Nanobody designs against the small subunit of bacterial acetolactate synthase

The binder covers a surface of the bacterial acetolactate synthase small subunit where a beta sheet meets an acidic loop and a helix. The sheet exposes leucines and valines beside basic residues, while the helix mixes alanines with glutamates. All structures and outcomes described here are computed, and none comes from an experiment.

Target sequence: MSPTLHENLRPNKAIIRDAKRPVLRLLVRNHPGVMSHVCGLFARRAFNMEAILCLPVEDGEKSVILLLVDEDERLEQVIRQLEKLEDVLDITQEEDGHEAFEAMAEYLAAR

Starting nanobody sequence: DVQLQASGGGSVQAGGSLRLSCVASQNISNQFFQGWYRQVPGSQRERVALIVMDVARYAGSVEGRFTISRDNAKNSIYLQMNNLKPEDSAVYYCRASLSNDYWGQGTQVTVSS

Co-folded model of the target and the binder:
Amino acid sequence: MSPTLHENLRPNKAIIRDAKRPVLRLLVRNHPGVMSHVCGLFARRAFNMEAILCLPVEDGEKSVILLLVDEDERLEQVIRQLEKLEDVLDITQEEDGHEAFEAMAEYLAAR
Amino acid sequence: DVQLQASGGGSVQAGGSLRLSCVASQNISNQFFQGWYRQVPGSQRERVALIVMDVARYAGSVEGRFTISRDNAKNSIYLQMNNLKPEDSAVYYCRASLSNDYWGQGTQVTVSS
């Protein structure tokens, strides 16, 4: 095993595992700028996204975005605003989203 | 639309083994979450095993006894259950999910002491 990042640079599993931080699953059209619009919506509200994963799906015309966000009473308002974006097709909470980020963190830590 | 068919359940004595299979009607290798869940009547469904980013993850109660695997060529997900205990009795459901959320119909596992 080659030397990896020191332990203080590893992903913070406590934040990733925190069930109070929901994971949103967004289905979006895979157009330039969609991620910028999503991130901008959170940024304008000083609403931090702790982790982001974006993957193309189907024939590549759509993407799924997983967002790990803080527990915040403003979340439902943010979801309603995200739904208004032209390229956002669907938003749900992903029950297994924390497991996805944990798996990714473990994979990266072992490299 | 994708349909998942779960099978392999049955009755077994404690300490025994069962292998569950879940066959999809079409390719599910592009589904990011692939896994097995279980539910006892009157309780919430609980995650048992999950493949995500090609990494297998398990509930603590089954780790070391259960193994999840998949065969993309057969559009199938499997759960090998060894050293079964009565508390493993439940209806087991498979799931494949990313853009959509697909669930199998369930297969009953009953473990007697």
């Amino acid at each position: 095993m080659s030397p990896t990042l020191h332990e203080n640079l590893r992903p913070n599993k406590a934040i990733i595992r925190d069930a109070k931080r929901p994971v949103l699953r967004l289905l979006v059209r895979n157009h330039p700028g969609v991620m910028s619009h999503v991130c901008g919506l959170f940024a304008r509200r000083a609403f931090n996204m702790e982790a982001i994963l974006c993957l193309p799906v189907e024939d590549g015309e759509k993407s799924v975005i997983l967002l790990l966000v803080d527990e915040d009473e403003r979340l439902e308002q943010v979801i309603r605003q995200l739904e208004k974006l032209e390229d956002v097709l669907d938003i749900t909470q992903e029950e297994d989203g924390h497991e996805a980020f944990e798996a990714m963190a473990e994979y990266l830590a072992a490299r | 639309d994708v349909q998942l068919q779960a099978s392999g359940g049955g009755s077994v004595q404690a300490g025994g083994s069962l292998r569950l299979s879940c066959v999809a009607s079409q390719n599910i290798s592009n589904q990011f979450f692939q896994g097995w869940y279980r539910q006892v009547p009157g309780s919430q469904r609980e995650r048992v095993a999950l493949i995500v980013m090609d990494v297998a993850r398990y509930a603590g109660s089954v780790e070391g006894r259960f193994t999840i695997s998949r065969d993309n060529a057969k559009n199938s997900i499997y759960l090998q259950m060894n050293n079964l205990k009565p508390e493993d009795s439940a209806v087991y459901y498979c799931r494949a999910s990313l853009s959509n959320d697909y669930w199998g119909q369930g297969t009953q596992v009953t473990v007697s002491s």

Residues are numbered sequentially along each chain, without an antibody numbering scheme. Mutations are always in the binder. Each design is built from and compared with the parent sequence, the best one so far.

The first design combines F32G in CDR1 with L50T, V55K and R57T in CDR2. F32 lies against target L53, L55 and A100, L50 against D96 and E99, and V55 just reaches A103, while R57 forms salt bridges with E99, E102 and E106. The set is predicted to be strongly deleterious. No reliable binding mode emerges, plausibly because nonpolar packing and charge pairing are stripped away together.

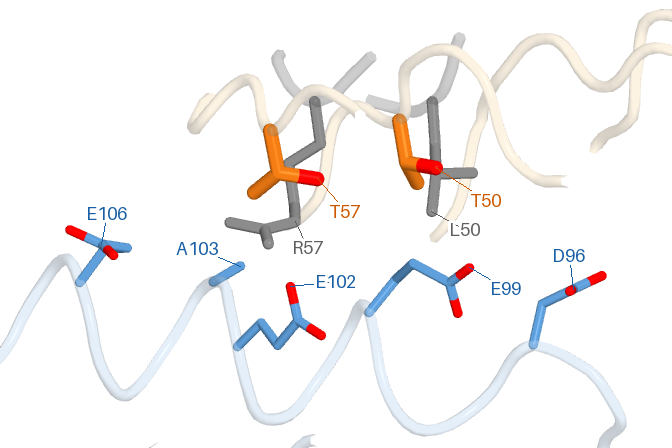
R57T and L50T near target D96, E99, E102 and E106, with old side chains in gray, new ones in orange and target residues in blue. Dashes in these pictures mark polar contacts in a single prediction; some don't hold up in repeat predictions, and the text doesn't count them.

Next come V55R and the CDR3 mutations S97A and L98F. V55 grazes the target helix, S97 hydrogen-bonds to target R25, and L98 binds R25 through its backbone while touching V57 and V64. This design is expected to enhance affinity and becomes the parent sequence. F98 keeps the backbone bond and spreads onto target L53, L55 and L66, as binder F32 leaves L53 and L55. A97 has no steady contact, and R55 brushes E106 and Y107. Fuller coverage of the hydrophobic sheet may outweigh the lost serine bond, though the mutations are not tested separately.

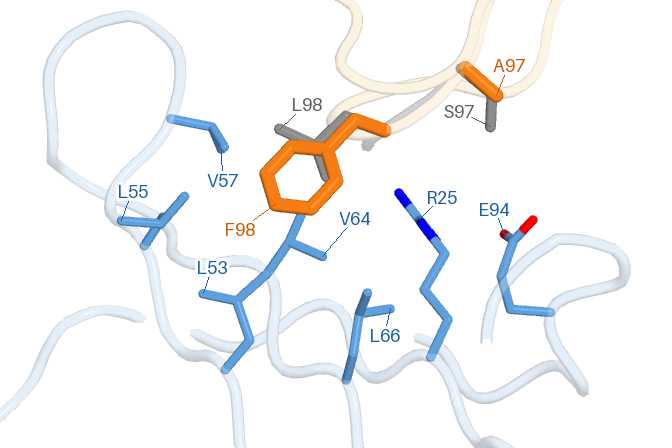
L98F and S97A beside target R25, L53, L55, V57, V64 and L66.

F33E and R57W replace a CDR1 ring that sits among target L66, E94, D96 and A100, and the arginine paired with the helix glutamates. Together they are predicted to impair binding severely. The complex cannot be modelled with confidence. A carboxylate at 33 would face two acidic residues, a likely source of repulsion, and tryptophan cannot form the arginine's salt bridges.

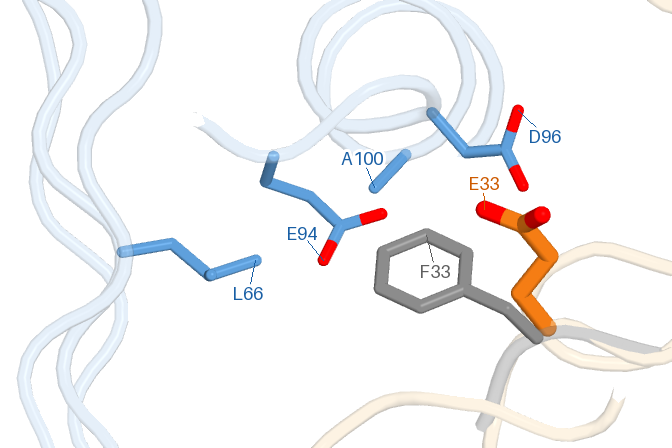
F33E, placed on the parent's pose, with target L66, E94, D96 and A100.

M53F and R57F both put rings into CDR2. M53 rests on target A103, M104 and Y107, and R57 pairs with E99, E102 and E106. The pair is predicted to be beneficial and is carried forward. F53 contacts target L53, A100 and M104, apparently bridging the nonpolar surfaces of sheet and helix. F57 lies along E99 and E102, probably against their methylene groups, and binder R55 now packs on A103 and pairs with E106. The salt bridges from position 57 thus seem dispensable.

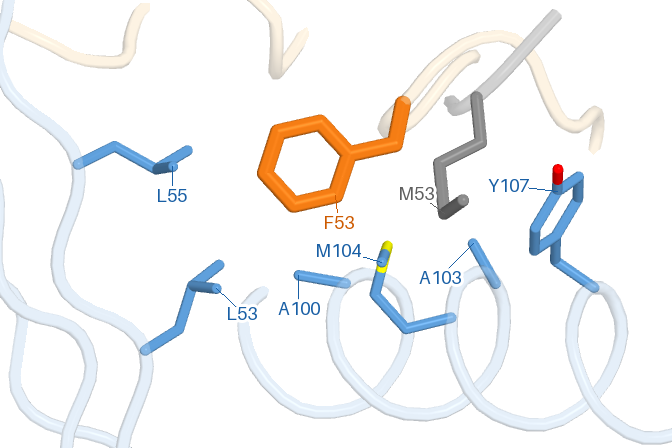
M53F among target L53, L55, A100, A103, M104 and Y107.

L50E, R55F and F57K alter residues that touch target D96 and E99, A103 and E106, and E99 and E102, respectively. Affinity is expected to fall sharply, and the model finds no dependable pose. Placing E50 against two carboxylates is a plausible cause, although the loss of either R55 or the ring at 57 may contribute.

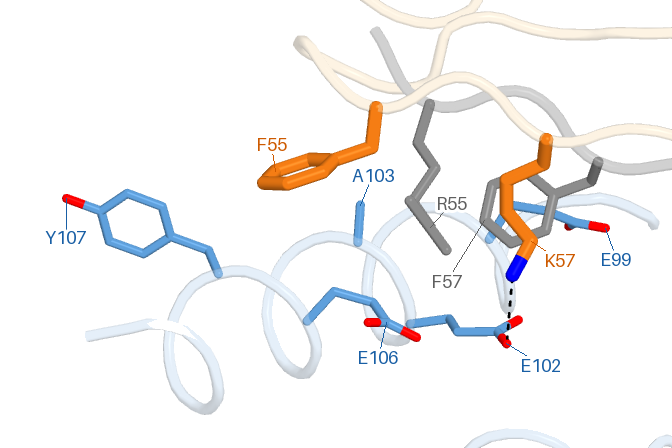
R55F and F57K near target E99, E102, A103, E106 and Y107.

R55S and F98L change the arginine at target A103 and E106 and the ring on target L55, V57 and V64. The combination is predicted to be highly damaging. S55 hardly reaches A103. L98 keeps the backbone bond to R25 and touches V64 and L66, but leaves L55 and V57. Binder F32 returns to the sheet, while framework R47 loses its backbone hydrogen bond to target E95. The smaller side chains probably cover too little of both helix and sheet.

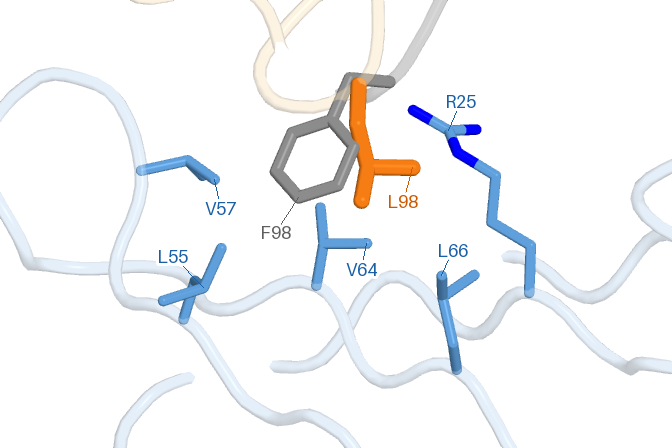
F98L with target R25, L55, V57, V64 and L66.

Q31M changes a CDR1 residue with no steady target contact, and S99A a CDR3 residue lying on target V57. The design is predicted to be deleterious. M31 makes no steady contact either, and A99 stays on V57. Packing shifts elsewhere, with binder F53 leaving target L53, but the contacts offer no clear explanation.

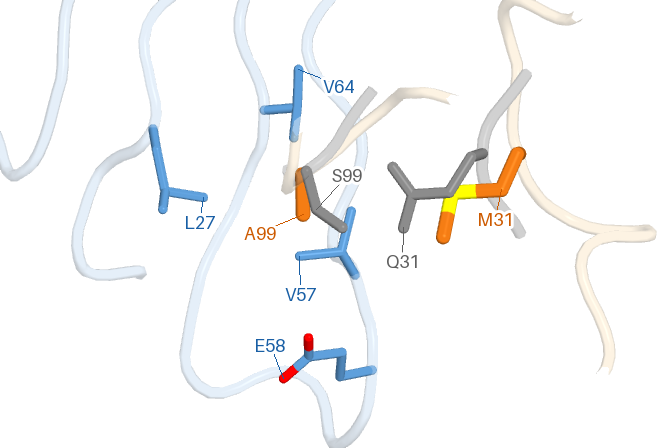
S99A and Q31M, with target L27, V57, E58 and V64.

F98Y and S99K modify the CDR3 residues over target L55, V57 and V64. They are expected to reduce affinity. Y98 retains the R25 backbone bond but no longer touches L55. K99 reaches L27 and forms a salt bridge with E58, yet also approaches target K62. A hydroxyl at the hydrophobic patch and repulsion between the lysines could each offset the new ion pair.

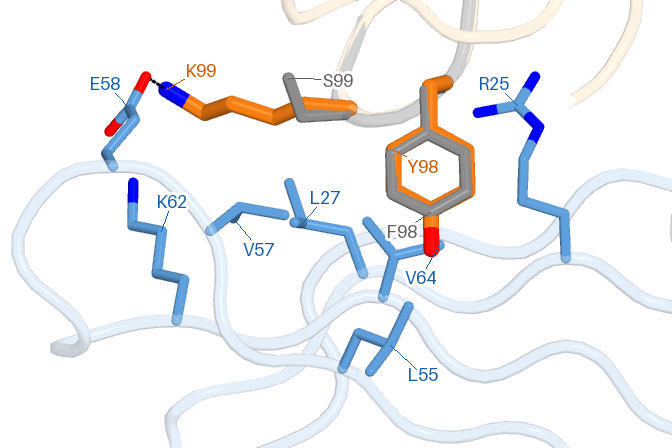
F98Y and S99K near target R25, L27, L55, V57, E58 and K62.

L50I, at target D96 and E99, is combined with F98L, on the sheet at L55, V57 and V64. The result is predicted to impair binding. I50 keeps the leucine's partners, whereas L98 loses L55, and binder R47 again lets go of E95. Thinner coverage of the sheet is the more visible explanation, but an effect of isoleucine's branching cannot be excluded.

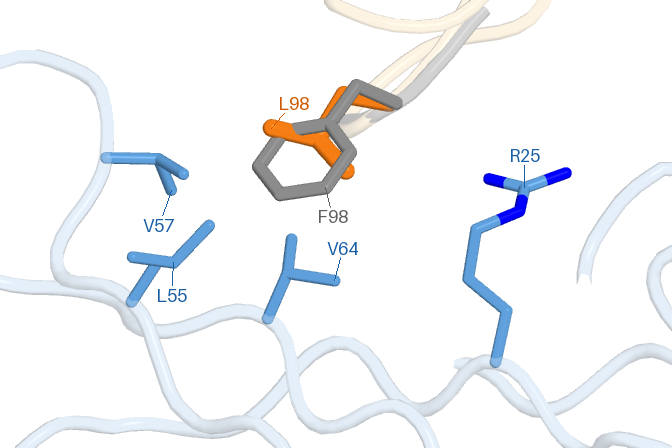
F98L beside target R25, L55, V57 and V64.

The next design carries A56P, F57R, F98L and N100D. A56 has no steady contact, F57 lies on target E99 and E102, F98 covers the sheet, and N100 grazes R25 and E58. A large reduction in affinity is expected. P56 stays off the target and R57 regains its salt bridges, but L98 slides toward L66 and E94, and D100 sits close to E58. Displaced packing and acid facing acid are both likely costs.

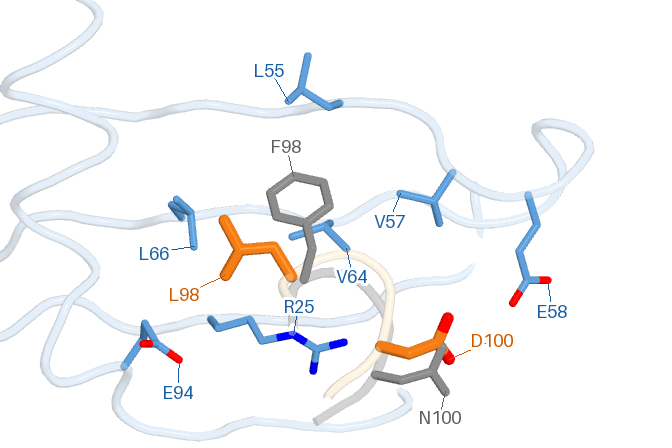
F98L and N100D with target R25, L55, V57, E58, L66 and E94.

F33S, L50F, F57V and D101E come together. F33 touches target R25, L66, E94 and A100, L50 touches D96 and E99, F57 touches E99 and E102, and D101 in CDR3 pairs with R25. These mutations are predicted to be very damaging, leaving no credible pose. Removing two rings may open gaps, while the larger residues at 50 and 101 may crowd their sites.

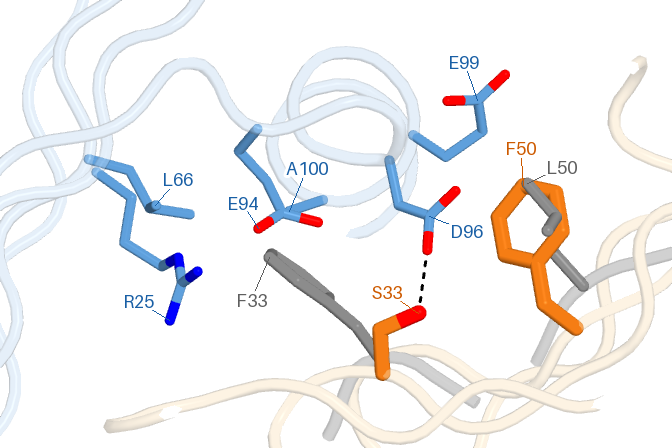
F33S and L50F near target L66, E94, D96, E99 and A100.

V52I, F57M and S99G affect residues packed on target E99 and A100, E99 and E102, and V57, respectively. Although chemically modest, they are predicted to be strongly deleterious. With no trustworthy complex, the cause is uncertain. There may be little room for isoleucine against the helix, and glycine may loosen CDR3.

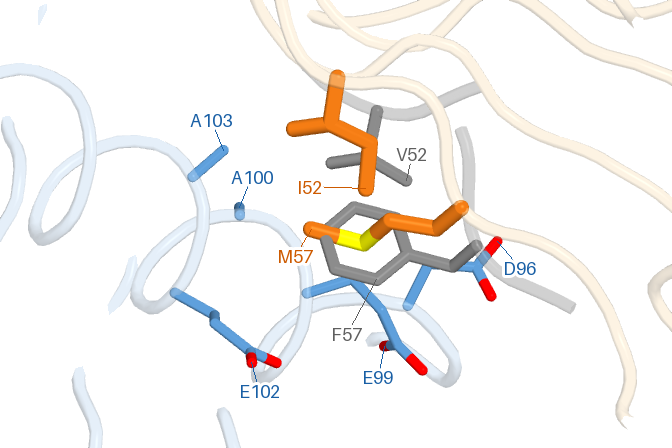
V52I and F57M beside target E99, A100, E102 and A103.

F57R and F98L restore the starting residues in place of the rings on target E99 and E102 and on L55, V57 and V64. This double reversion is predicted to impair binding greatly. R57 bridges to E99, E102 and E106, but L98 misses L55, binder R55 stops packing on E106, and R47 loses its backbone bond to E95. Extra salt bridges seem a poor exchange for aromatic packing, perhaps because exposed charges are already well solvated.

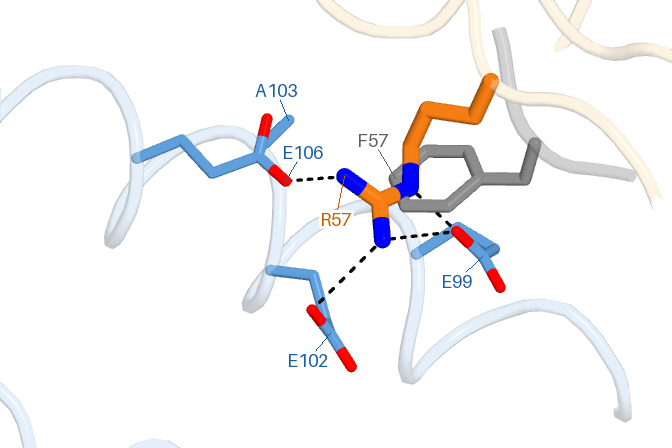
F57R facing target E99, E102, A103 and E106.

D54G and A56L change CDR2 residues without steady contacts. They are joined by S99A, on target V57, and N100Y, where asparagine only skims R25 and E58. The design is predicted to be advantageous and becomes the parent sequence. Y100 packs on target L27 and E58 and hydrogen-bonds to E58 and K62, while A99 stays on V57. L56 remains off the target and G54 brushes Y107, but neighbouring F53 gains target L55 and a backbone hydrogen bond to Y107, against which R55 also packs. Tyrosine plausibly suits this mixed polar and nonpolar edge, and glycine may let CDR2 settle, though neither is tested alone.

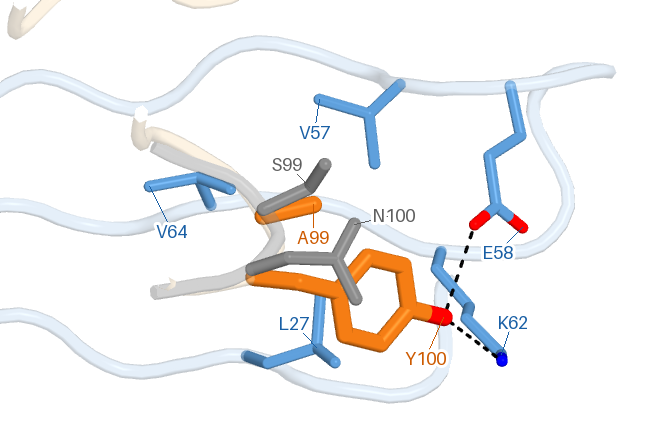
S99A and N100Y with target L27, V57, E58, K62 and V64.

R55M replaces the arginine along target A103, E106 and Y107, and F98L the ring on L55, V57 and V64. Affinity is expected to drop steeply. M55 keeps A103 and E106 but loses Y107, binder F53 loses its backbone bond to Y107, and L98 again misses L55. The interface appears to loosen on both the helix and the sheet.

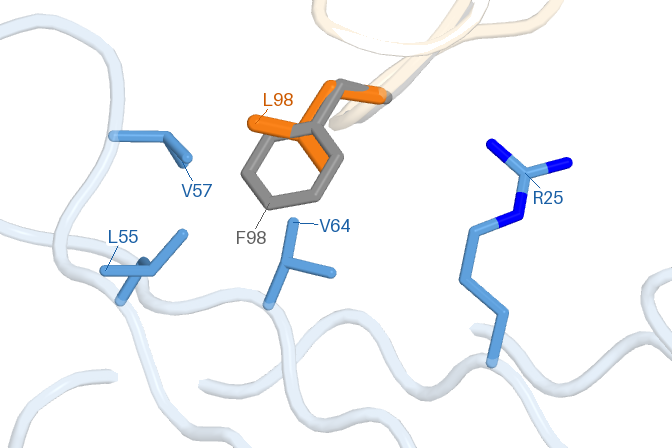
F98L against target R25, L55, V57 and V64.

R55F, R95D and A99W alter the same helix contact, a CDR3 arginine paired with target E94 and D96, and the alanine on V57. The trio is predicted to be severely damaging, and no convincing pose is found. Charge reversal at 95 would turn attraction to the acidic loop into repulsion, and the new rings may also fit poorly.

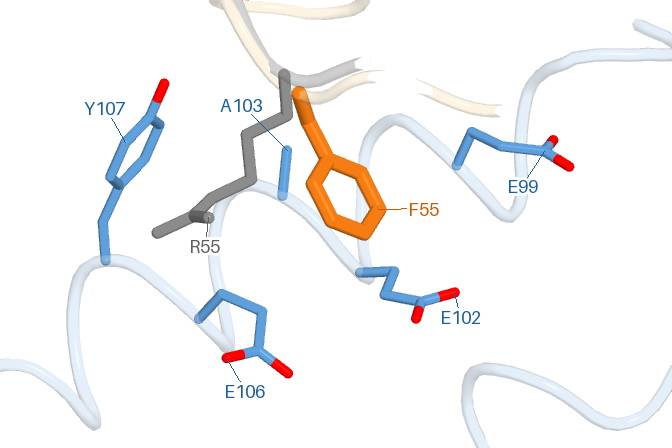
R55F, placed on the parent's pose, near target A103, E106 and Y107.

Q31M and F32L, at positions now lacking steady contacts, accompany F57R at target E99 and E102 and F98H on the sheet. The design is predicted to be highly deleterious. M31 remains away from the target, L32 reaches L66 as F33 leaves it, and R57 recovers its salt bridges. H98 makes only glancing contacts and loses the R25 backbone bond, suggesting that a polar ring is a poor substitute here.

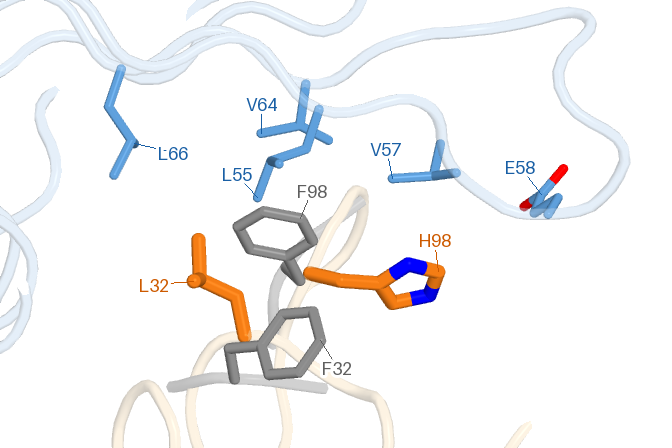
F98H and F32L with target L55, V57, E58, V64 and L66.

G54D, R55K, R95F and F98Q change residues at target Y107, the helix from A103 to Y107, the E94 and D96 pair, and the sheet, respectively. They are expected to reduce affinity greatly. D54 and K55 miss Y107, F95 only skims D96, and Q98 holds just V57, without the R25 bond. Binder Y100 also loses its hydrogen bond to E58. Lost charge pairing and an amide on the hydrophobic patch probably both count.

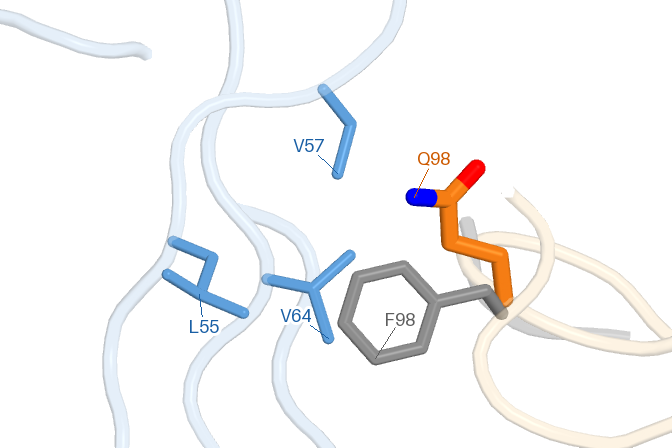
F98Q beside target L55, V57 and V64.

Another design has F33S, F53L, R55S and D101L. F33 fits between target L66, the acidic loop and A100, F53 covers target L53, L55 and A100, R55 lines the helix, and D101 pairs with R25. Binding is predicted to be severely impaired, with no reliable pose. Shrinking the large side chains while removing a salt bridge likely leaves too little to hold the complex.

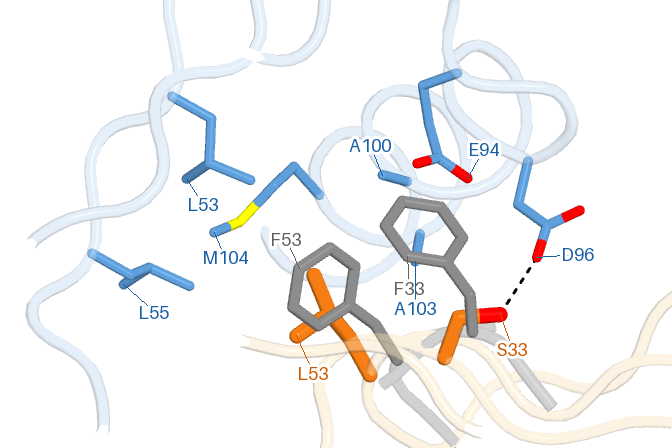
F53L and F33S near target L53, L55, E94, D96 and A100.

The best design overall carries M53F, D54G, V55R, A56L, R57F, S97A, L98F, S99A and N100Y. It has a confidently modelled interface and is predicted to bind far better than the starting nanobody.

Final sequence: DVQLQASGGGSVQAGGSLRLSCVASQNISNQFFQGWYRQVPGSQRERVALIVFGRLFYAGSVEGRFTISRDNAKNSIYLQMNNLKPEDSAVYYCRAAFAYDYWGQGTQVTVSS

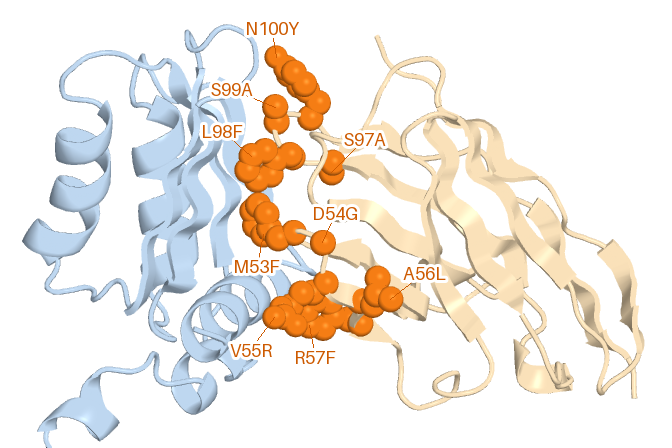
The final complex, with the target in pale blue, the binder in pale orange and the side chains that differ from the start as orange spheres.

The predictions favor a binder with aromatic packing around a charged core, although every mutation was assessed in combination with others. Phenylalanine suits binder position 98 over target L55, V57 and V64, with its backbone bonded to R25. It also suits 53 between sheet and helix, 33 beside L66 and A100, and 57 along E99 and E102. Binder L50 and V52 fill in against the helix and the loop before it, and a small residue at 99 sits on V57. Tyrosine at 100 offers packing and hydrogen bonds at target L27, E58 and K62.

Among charged residues, the favored design has binder R45, R47 and R95 facing the acidic stretch from E94 to E99, R55 along A103, E106 and Y107, and D101 opposite R25. The predictions argue against acids at binder positions 33, 50, 95 and 100, smaller or more polar residues at 98, and giving up aromatic packing for extra salt bridges.